Reading a Nanobody Interface on Germination Protease, One Mutant at a Time

The target is germination protease from Eubacteriales, an enzyme that helps break down a spore's small protective proteins as it germinates. The chain used here may be only one domain of it.

Target sequence: MVGLGNRAITPDNIGPKAADQTMVTRHLVERVPEHFGSFRPVAALAAGVLGTTGMESGELVRAVAETLRPACVIAVDALASRSLRRVCRTIQLADTGITPGSGVGNARAALNAETLGVPVIAVGVPTVVDAATLTCDVLAEAGKGELNPAALQGAGDGLIVTPKDIDTQVHDLAKVIGYGINLALHTGLTIEDVELFLS

The binder is a nanobody, numbered, like the target, straight along the chain.

Starting nanobody: QVQLVETGGGSVQAGDSLTLSCAASERLTGKYSVGWYRQVPGKEREPVAALIYIGSITNYADSVEGRFTISRDNAKNTMYLRMSSLKPEDTAVYYCAAIRYSNYPDLYSYWGQGTQVTVSS

Computed backbone of the complex, before any changes:
Amino acid sequence: MVGLGNRAITPDNIGPKAADQTMVTRHLVERVPEHFGSFRPVAALAAGVLGTTGMESGELVRAVAETLRPACVIAVDALASRSLRRVCRTIQLADTGITPGSGVGNARAALNAETLGVPVIAVGVPTVVDAATLTCDVLAEAGKGELNPAALQGAGDGLIVTPKDIDTQVHDLAKVIGYGINLALHTGLTIEDVELFLS
Amino acid sequence: QVQLVETGGGSVQAGDSLTLSCAASERLTGKYSVGWYRQVPGKEREPVAALIYIGSITNYADSVEGRFTISRDNAKNTMYLRMSSLKPEDTAVYYCAAIRYSNYPDLYSYWGQGTQVTVSS
């Protein structure tokens, strides 16, 4: 499992927060196989961002994947929404991978089966809307017709909008994602079992 | 500092049953896995049975599977190994162990002093 995004930025920290909620077992399976040999080996990483680590997150993830040789990578990241109605309302799953930073016009190399050499499952949550998209949605709801978002470029560029309660929503969604990953990877465990492990 | 004390060892005949007890000095939470190991003089210590508290997952060595049962009593902070259909090959010193798993770089393990089991033919 890899958590993408900047831990210091609330609408971008869902990946790191989901990594903190992940039940890690790889070291137990390797060091104490007589106890944990039946467990799925799980490792987790909050990859960080170029501005805080000096490394592209994709470079770090690829280096770790080459060393650990996992059966798959689960990548968790925040997304930009195209719709106000979807912000913090959906958890999106894909098997085609993820491109870090694409939602904010800062696209990096994709994380997918081609770039990592292993299957990649992407888990994304829309946490922000750009100001131009928000303006189009508001005008459409007010009955002003549909506007082309490109016509609004330059008027709200570099501005992103997030809910007032984003801290609570990201916290809750990161827990939901963490529980979903843990129950999917550790079949036969209950939510209570996972909570006891992480406590 | 977890302290473990094994009891219930002794001498028995082949085919008999024996139950070992391991009392812990404190309550072992779901952050622990517990197990039984045995050692014949001149050989390395080998795993016998393990119990992971979460999910109540048990593991057994092939040589004891179907004959030995690991269990626990949380109210008494005690772990058990019920040994049935004992063979002379089961003669060893039996140790209980507790392993605290965490996100720290090192795993902690705690060992008892051991209890002798002797199985005569």

The site on the target joins two helical stretches, one around His27 to Phe36 and one around Asp193 to Leu198, with nearby loops that include Phe39 and Leu189. It is largely greasy, with charged Arg31, Glu34 and Asp193 among the hydrophobic residues. All the structures are modelled, and each change in binding reflects how a structure prediction model rates that variant's interface, not a laboratory measurement.

The first mutant has isoleucine in place of Leu107, in the binder's CDR3. Leu107 packs against the target's Leu28. What does moving the branch of a same-sized greasy side chain do?
Result: The mutant ranks higher and becomes the working design. Ile107 still packs on Leu28 and now also meets Arg31 and Val32. The likely reason is that the new shape covers more of this helix.

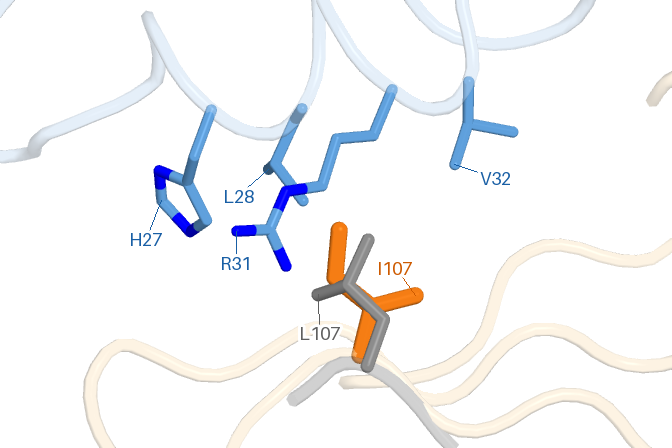
Isoleucine in place of Leu107, with the old side chain gray, the new one orange and the target's His27, Leu28, Arg31 and Val32 blue. Only one of the repeated predictions is pictured each time, with dashes for its possible hydrogen bonds; the discussion ignores those that don't recur across predictions.

Next comes tryptophan in place of Ile52, in CDR2. Ile52 packs on the target's His35, Phe36 and Phe39. Does a large aromatic ring suit this spot?
Result: The mutant scores below the working design, which stays as it was. Trp52 keeps Phe36 and Phe39 and reaches Met23 and Phe197, but loses His35. The ring is probably too bulky to sit where isoleucine did.

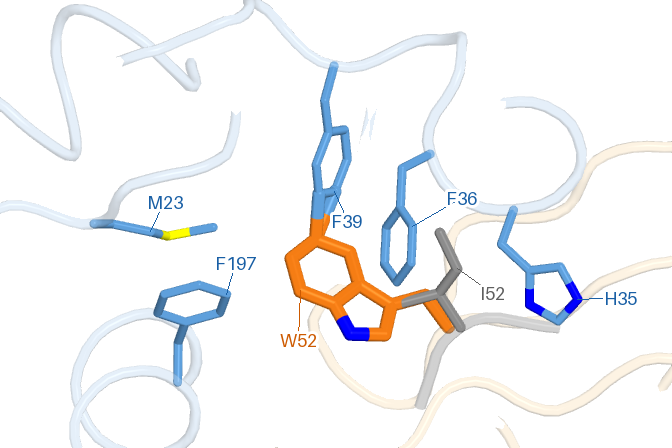
Tryptophan in place of Ile52, near the target's Met23, His35, Phe36, Phe39 and Phe197.

The same position now takes valine in place of Ile52, one carbon smaller and still greasy. Can it hold His35, Phe36 and Phe39?
Result: Predicted affinity increases, and Val52 is carried forward. It packs on the same three target residues, so the contacts do not explain the gain; a slightly easier fit is one possibility.

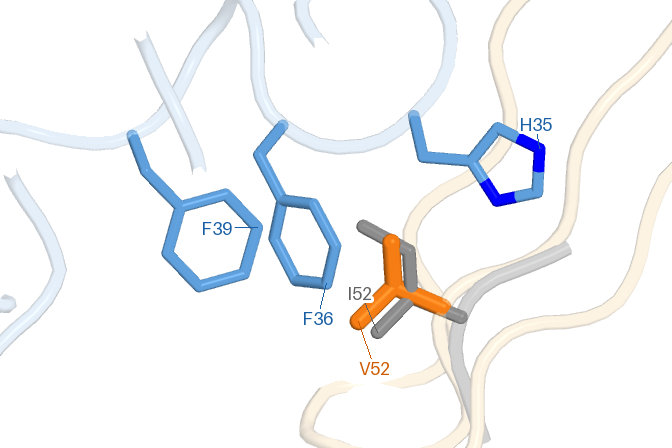
Valine in place of Ile52, beside the target's His35, Phe36 and Phe39.

Four mutations now arrive together: arginine in place of Lys31 (CDR1), tyrosine in place of Ile57 (CDR2), and asparagine in place of Ser102 and tryptophan in place of Ile107 (both CDR3). Lys31 hydrogen-bonds to the backbone of the target's Ser199, Ile57 packs on Phe39, Ser102 has no steady contact, and Ile107 packs on His27, Leu28, Arg31 and Val32. What does the set do?
Result: A predicted loss; the working design stands. Arg31 keeps its hydrogen bond, Trp107 keeps its four neighbors, and Tyr57 adds Leu189 and a hydrogen bond to the backbone of Thr187. Asn102 only grazes His27. The contacts do not explain the drop, and no single mutation can be blamed.

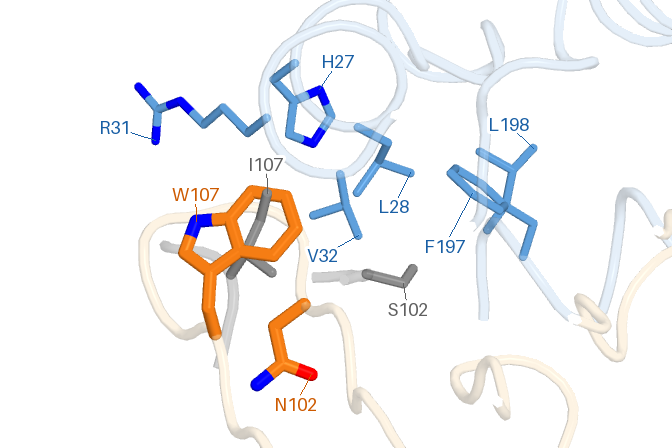
Tryptophan in place of Ile107 and asparagine in place of Ser102, near the target's His27, Leu28, Arg31, Val32, Phe197 and Leu198.

Another group of four has glutamine in place of Ala50, methionine in place of Val52, tryptophan in place of Ile57 and histidine in place of Asn59, all in or beside CDR2. Ala50 packs on the target's His35, Val52 on His35, Phe36 and Phe39, and Ile57 on Phe39, while Asn59 hydrogen-bonds to the backbone of His35. Can CDR2 absorb so much change?
Result: The mutant ranks far lower and is dropped. Gln50 still packs on His35 and Trp57 adds Leu189, but Met52 keeps only Phe36 and His59 merely brushes Ser38. The binder's Tyr37 and Pro47 also lose the target's Glu34. The added bulk may have shifted the loop, though the mutations cannot be separated.

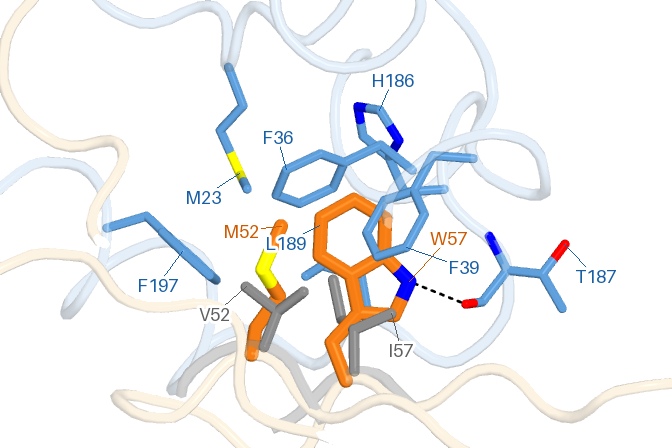
Tryptophan in place of Ile57 and methionine in place of Val52, with the old binder laid onto the new pose, near the target's Met23, Phe36, Phe39, His186, Thr187, Leu189 and Phe197.

A single mutation follows: tyrosine in place of Gly55, in CDR2. Gly55 has no side chain, and its backbone hydrogen-bonds to the target's Asp193. Is there something to gain by adding a ring?
Result: This one scores below the working design, which is kept. Tyr55 packs on Met23, Phe39, His186 and Leu189, but the bond to Asp193 is gone, and the binder's Ile54 no longer packs on Leu196. The new packing apparently does not repay the lost bond.

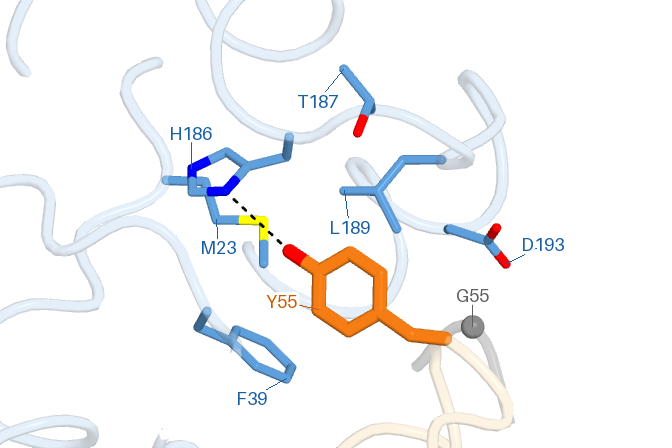
Tyrosine in place of Gly55, near the target's Met23, Phe39, His186, Thr187, Leu189 and Asp193.

The next mutant combines serine in place of Gly30 (CDR1), phenylalanine in place of Tyr53 (CDR2), and valine in place of Ile99 and glycine in place of Pro105 (both CDR3). Gly30 and Ile99 lightly touch the target's Leu196 and His35; Tyr53 and Pro105 make no steady contact. Do changes at such quiet positions matter?
Result: The mutant ranks higher, and all four mutations join the working design. Val99 now packs on Val32 and His35, and Gly105 lightly touches His27 and Arg31. Elsewhere, Lys31 gains packing on Phe197 and a hydrogen bond to its backbone, and Ile57 gains Leu189. Better contact around Phe197 may contribute, but the credit belongs to the group.

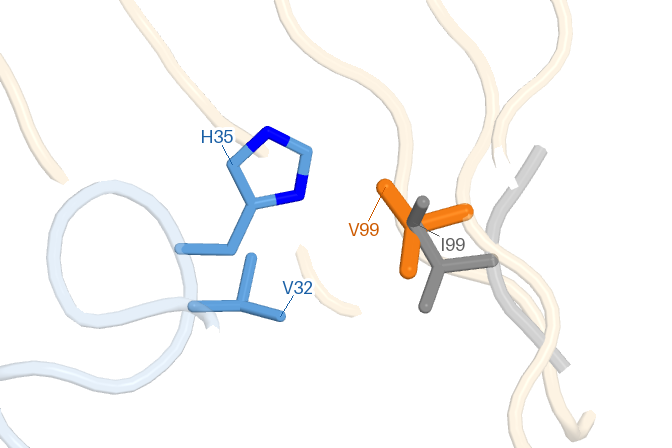
Valine in place of Ile99, beside the target's Val32 and His35.

Glutamine in place of Gly55 returns to the glycine whose backbone bonds to Asp193. Could a flexible polar side chain work here?
Result: Predicted affinity decreases sharply, and the working design is unchanged. Gln55 hydrogen-bonds to the backbone of Gly188 and packs on Gly188 and Leu189, yet the Asp193 bond disappears, as does Ile57's packing on Leu189. One new polar contact seems a poor trade.

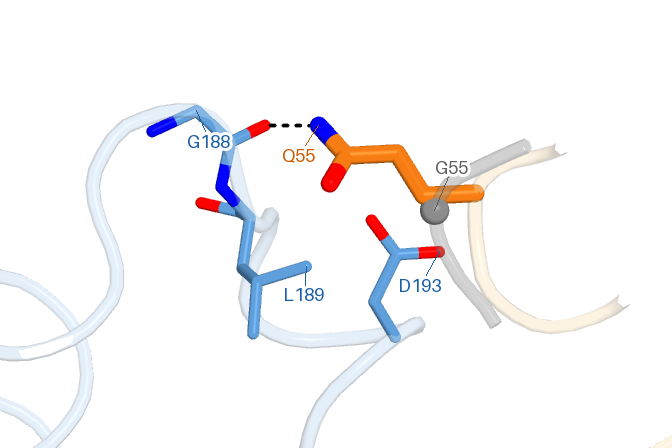
Glutamine in place of Gly55, near the target's Gly188, Leu189 and Asp193.

Now four larger side chains: tyrosine in place of Ser33 (CDR1), phenylalanine in place of Val52 (CDR2), and leucine in place of Asn103 and tryptophan in place of Ile107 (both CDR3). Ser33 hydrogen-bonds to the target's His35 and packs on it and Phe36; Val52 packs on His35, Phe36 and Phe39; Asn103 hydrogen-bonds to the backbone of Ser199; Ile107 packs on Leu28, Arg31 and Val32. Is there room?
Result: A large predicted loss, so nothing is carried forward. The model does not settle on a trustworthy placement, so new contacts cannot be read. Crowding is a plausible cause, but the mutations are not separated.

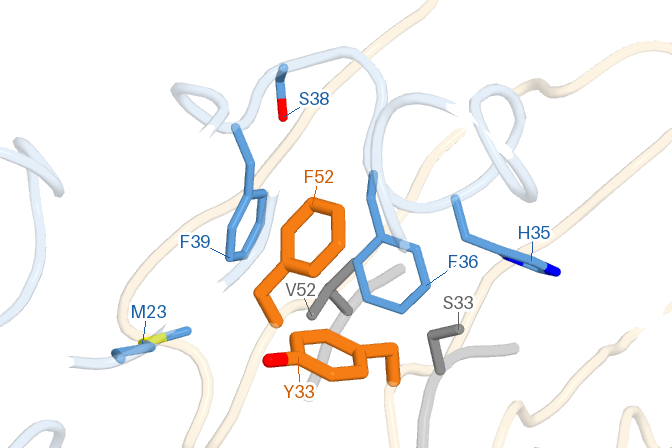
Phenylalanine in place of Val52 and tyrosine in place of Ser33, near the target's Met23, His35, Phe36, Ser38 and Phe39.

Leucine in place of Gly55 tests a purely greasy side chain where the glycine backbone meets Asp193. Does it suit the nearby Phe39 and Leu189?
Result: It packs on both, yet the mutant ranks far lower and is set aside. The Asp193 bond is lost again, along with Ile57's contact with Leu189. Greasy contact does not appear to make up for the bond.

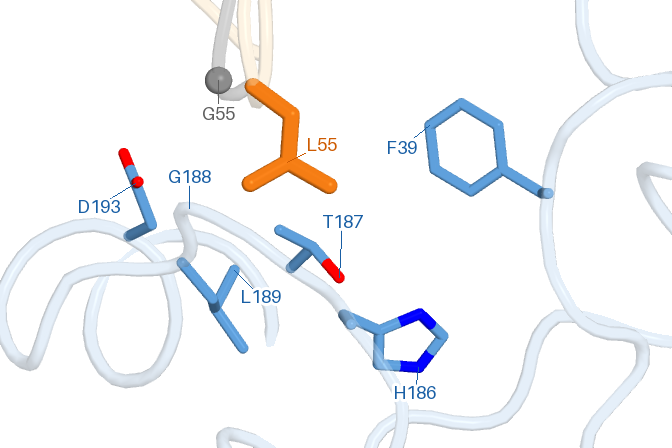
Leucine in place of Gly55, near the target's Phe39, His186, Thr187, Gly188, Leu189 and Asp193.

A mixed mutant has alanine in place of both Val34 and Gly35 (CDR1), tyrosine in place of Gly55, and phenylalanine in place of Tyr101 (CDR3). Val34 and Gly35 graze the target's His35, Gly55 bonds to Asp193, and Tyr101 packs on Leu28, Phe36 and Phe197. How do they fare together?
Result: Far below the working design, which stays. Ala35 packs on His35, and Phe101 gains His27 and Val32 but loses Phe197. Tyr55 packs on Met23, Phe39 and Leu189 without the Asp193 bond. Lys31 also leaves Phe197, and Tyr37 loses its hydrogen bond to His35. Several anchors go at once, so the cause stays shared.

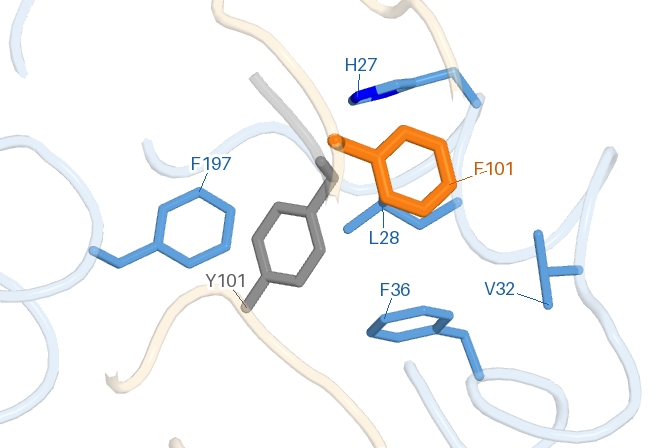
Phenylalanine in place of Tyr101, near the target's His27, Leu28, Val32, Phe36 and Phe197.

Here tyrosine in place of Gly55 stands alone in the current working design. Without companions, what does it do?
Result: The predicted loss is large, and glycine stays. Tyr55 packs on Met23, Phe39 and Leu189, but the Asp193 bond is missing, Ser33 no longer packs on Phe36, and Ile57 leaves Leu189. As before, the lost bond is the likeliest reason.

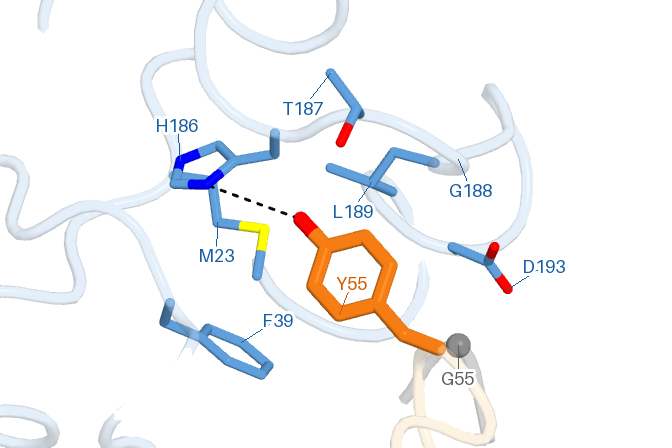
Tyrosine in place of Gly55 as a lone mutation, near the target's Met23, Phe39, His186, Thr187, Gly188, Leu189 and Asp193.

The next four are leucine in place of Ile54 and aspartate in place of Asn59 (CDR2 and its edge), and aspartate in place of Val99 and tryptophan in place of Tyr101 (CDR3). Ile54 packs on the target's Leu189, Asp193, Leu196 and Phe197; Asn59 lightly touches Glu34, His35, Gly37 and Ser38; Val99 packs on Val32 and His35; Tyr101 packs on Leu28, Phe36 and Phe197. Will the site accept them?
Result: The mutant ranks far lower and is not kept. With no dependable modelled placement, its contacts say nothing. Putting a charge beside Val32 may hurt, but nothing isolates that mutation.

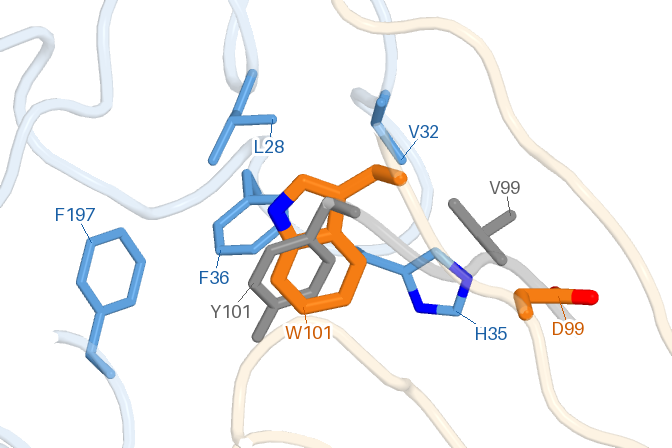
Tryptophan in place of Tyr101 and aspartate in place of Val99, near the target's Leu28, Val32, His35, Phe36 and Phe197.

Valine in place of Ile57 trims a CDR2 side chain that packs on the target's Phe39 and Leu189. Does the missing carbon count?
Result: The score is essentially level, so the working design keeps isoleucine. Val57 holds Phe39 but lets go of Leu189, which suggests that this contact adds little by itself.

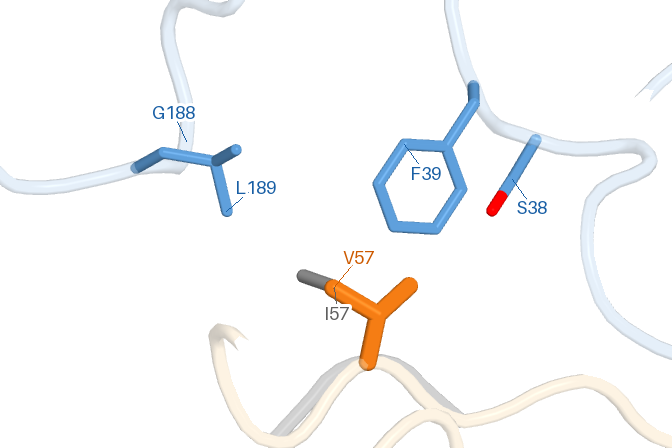
Valine in place of Ile57, near the target's Ser38, Phe39, Gly188 and Leu189.

Threonine in place of Ile54 makes a greasy CDR2 side chain smaller and partly polar. Ile54 packs on the target's Leu189, Asp193, Leu196 and Phe197. Can threonine stand in?
Result: Predicted affinity decreases by a wide margin, and Ile54 remains. Thr54 only skims Asp193 and Leu196. The binder's Phe53 picks up Phe39, Leu189 and Asp193, but Lys31 stops packing on Phe197, Tyr37 loses its bond to Glu34, and Asn103 loses its bond to Ser199. Threonine probably offers too little greasy surface here.

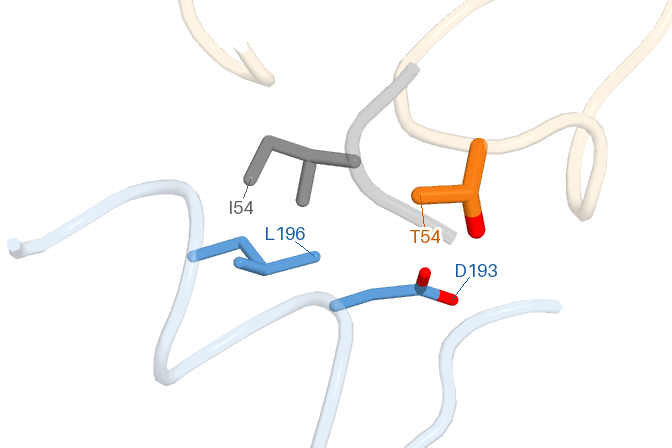
Threonine in place of Ile54, with the old binder laid onto the new pose, near the target's Asp193 and Leu196.

The best design overall is therefore the working design set by the mutant with Ser30, Phe53, Val99 and Gly105, which already carried Ile107 and Val52. It ranks far higher than the starting nanobody, and its modelled interface is confident.

Final nanobody: QVQLVETGGGSVQAGDSLTLSCAASERLTSKYSVGWYRQVPGKEREPVAALVFIGSITNYADSVEGRFTISRDNAKNTMYLRMSSLKPEDTAVYYCAAVRYSNYGDIYSYWGQGTQVTVSS

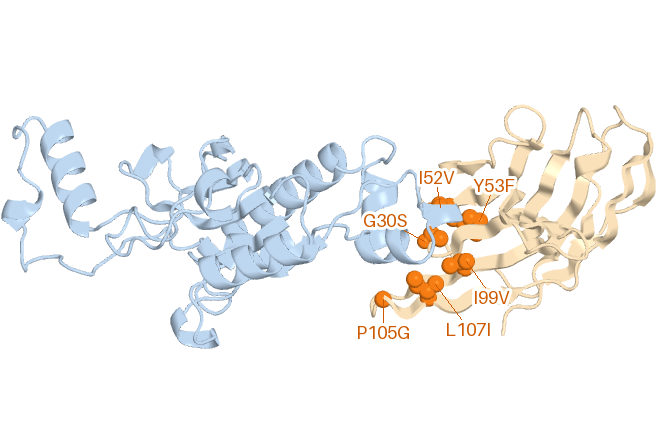
The whole final complex, with the target pale blue, the binder pale orange and the side chains that differ from the start shown as orange spheres.

What does this target want from a binder? The predictions favor glycine at 55, where the backbone can bond to Asp193; tyrosine, glutamine and leucine all lose that bond and rank lower. They favor a compact greasy residue at 52, with valine above isoleucine and tryptophan below both. Position 54 wants a greasy side chain that fills the space by Leu196 and Phe197: isoleucine serves, threonine does not, and leucine was seen only in a group. At 57, isoleucine and valine are about equal. At 107, isoleucine beats leucine against Leu28, Arg31 and Val32, while tryptophan appears only in losing groups.

Other lessons are less certain. Lys31, Ser33, Tyr37, Tyr101 and Asn103 hold polar or aromatic contacts worth keeping, but the changes tried at 31, 33, 101 and 103 always came with others, and 37 was never changed. Val99 arrived in a successful group, so its own share is unknown. The safest reading is to avoid side chains at 55, bulk at 52 and polarity at 54, and to be wary of changing several contact residues at once.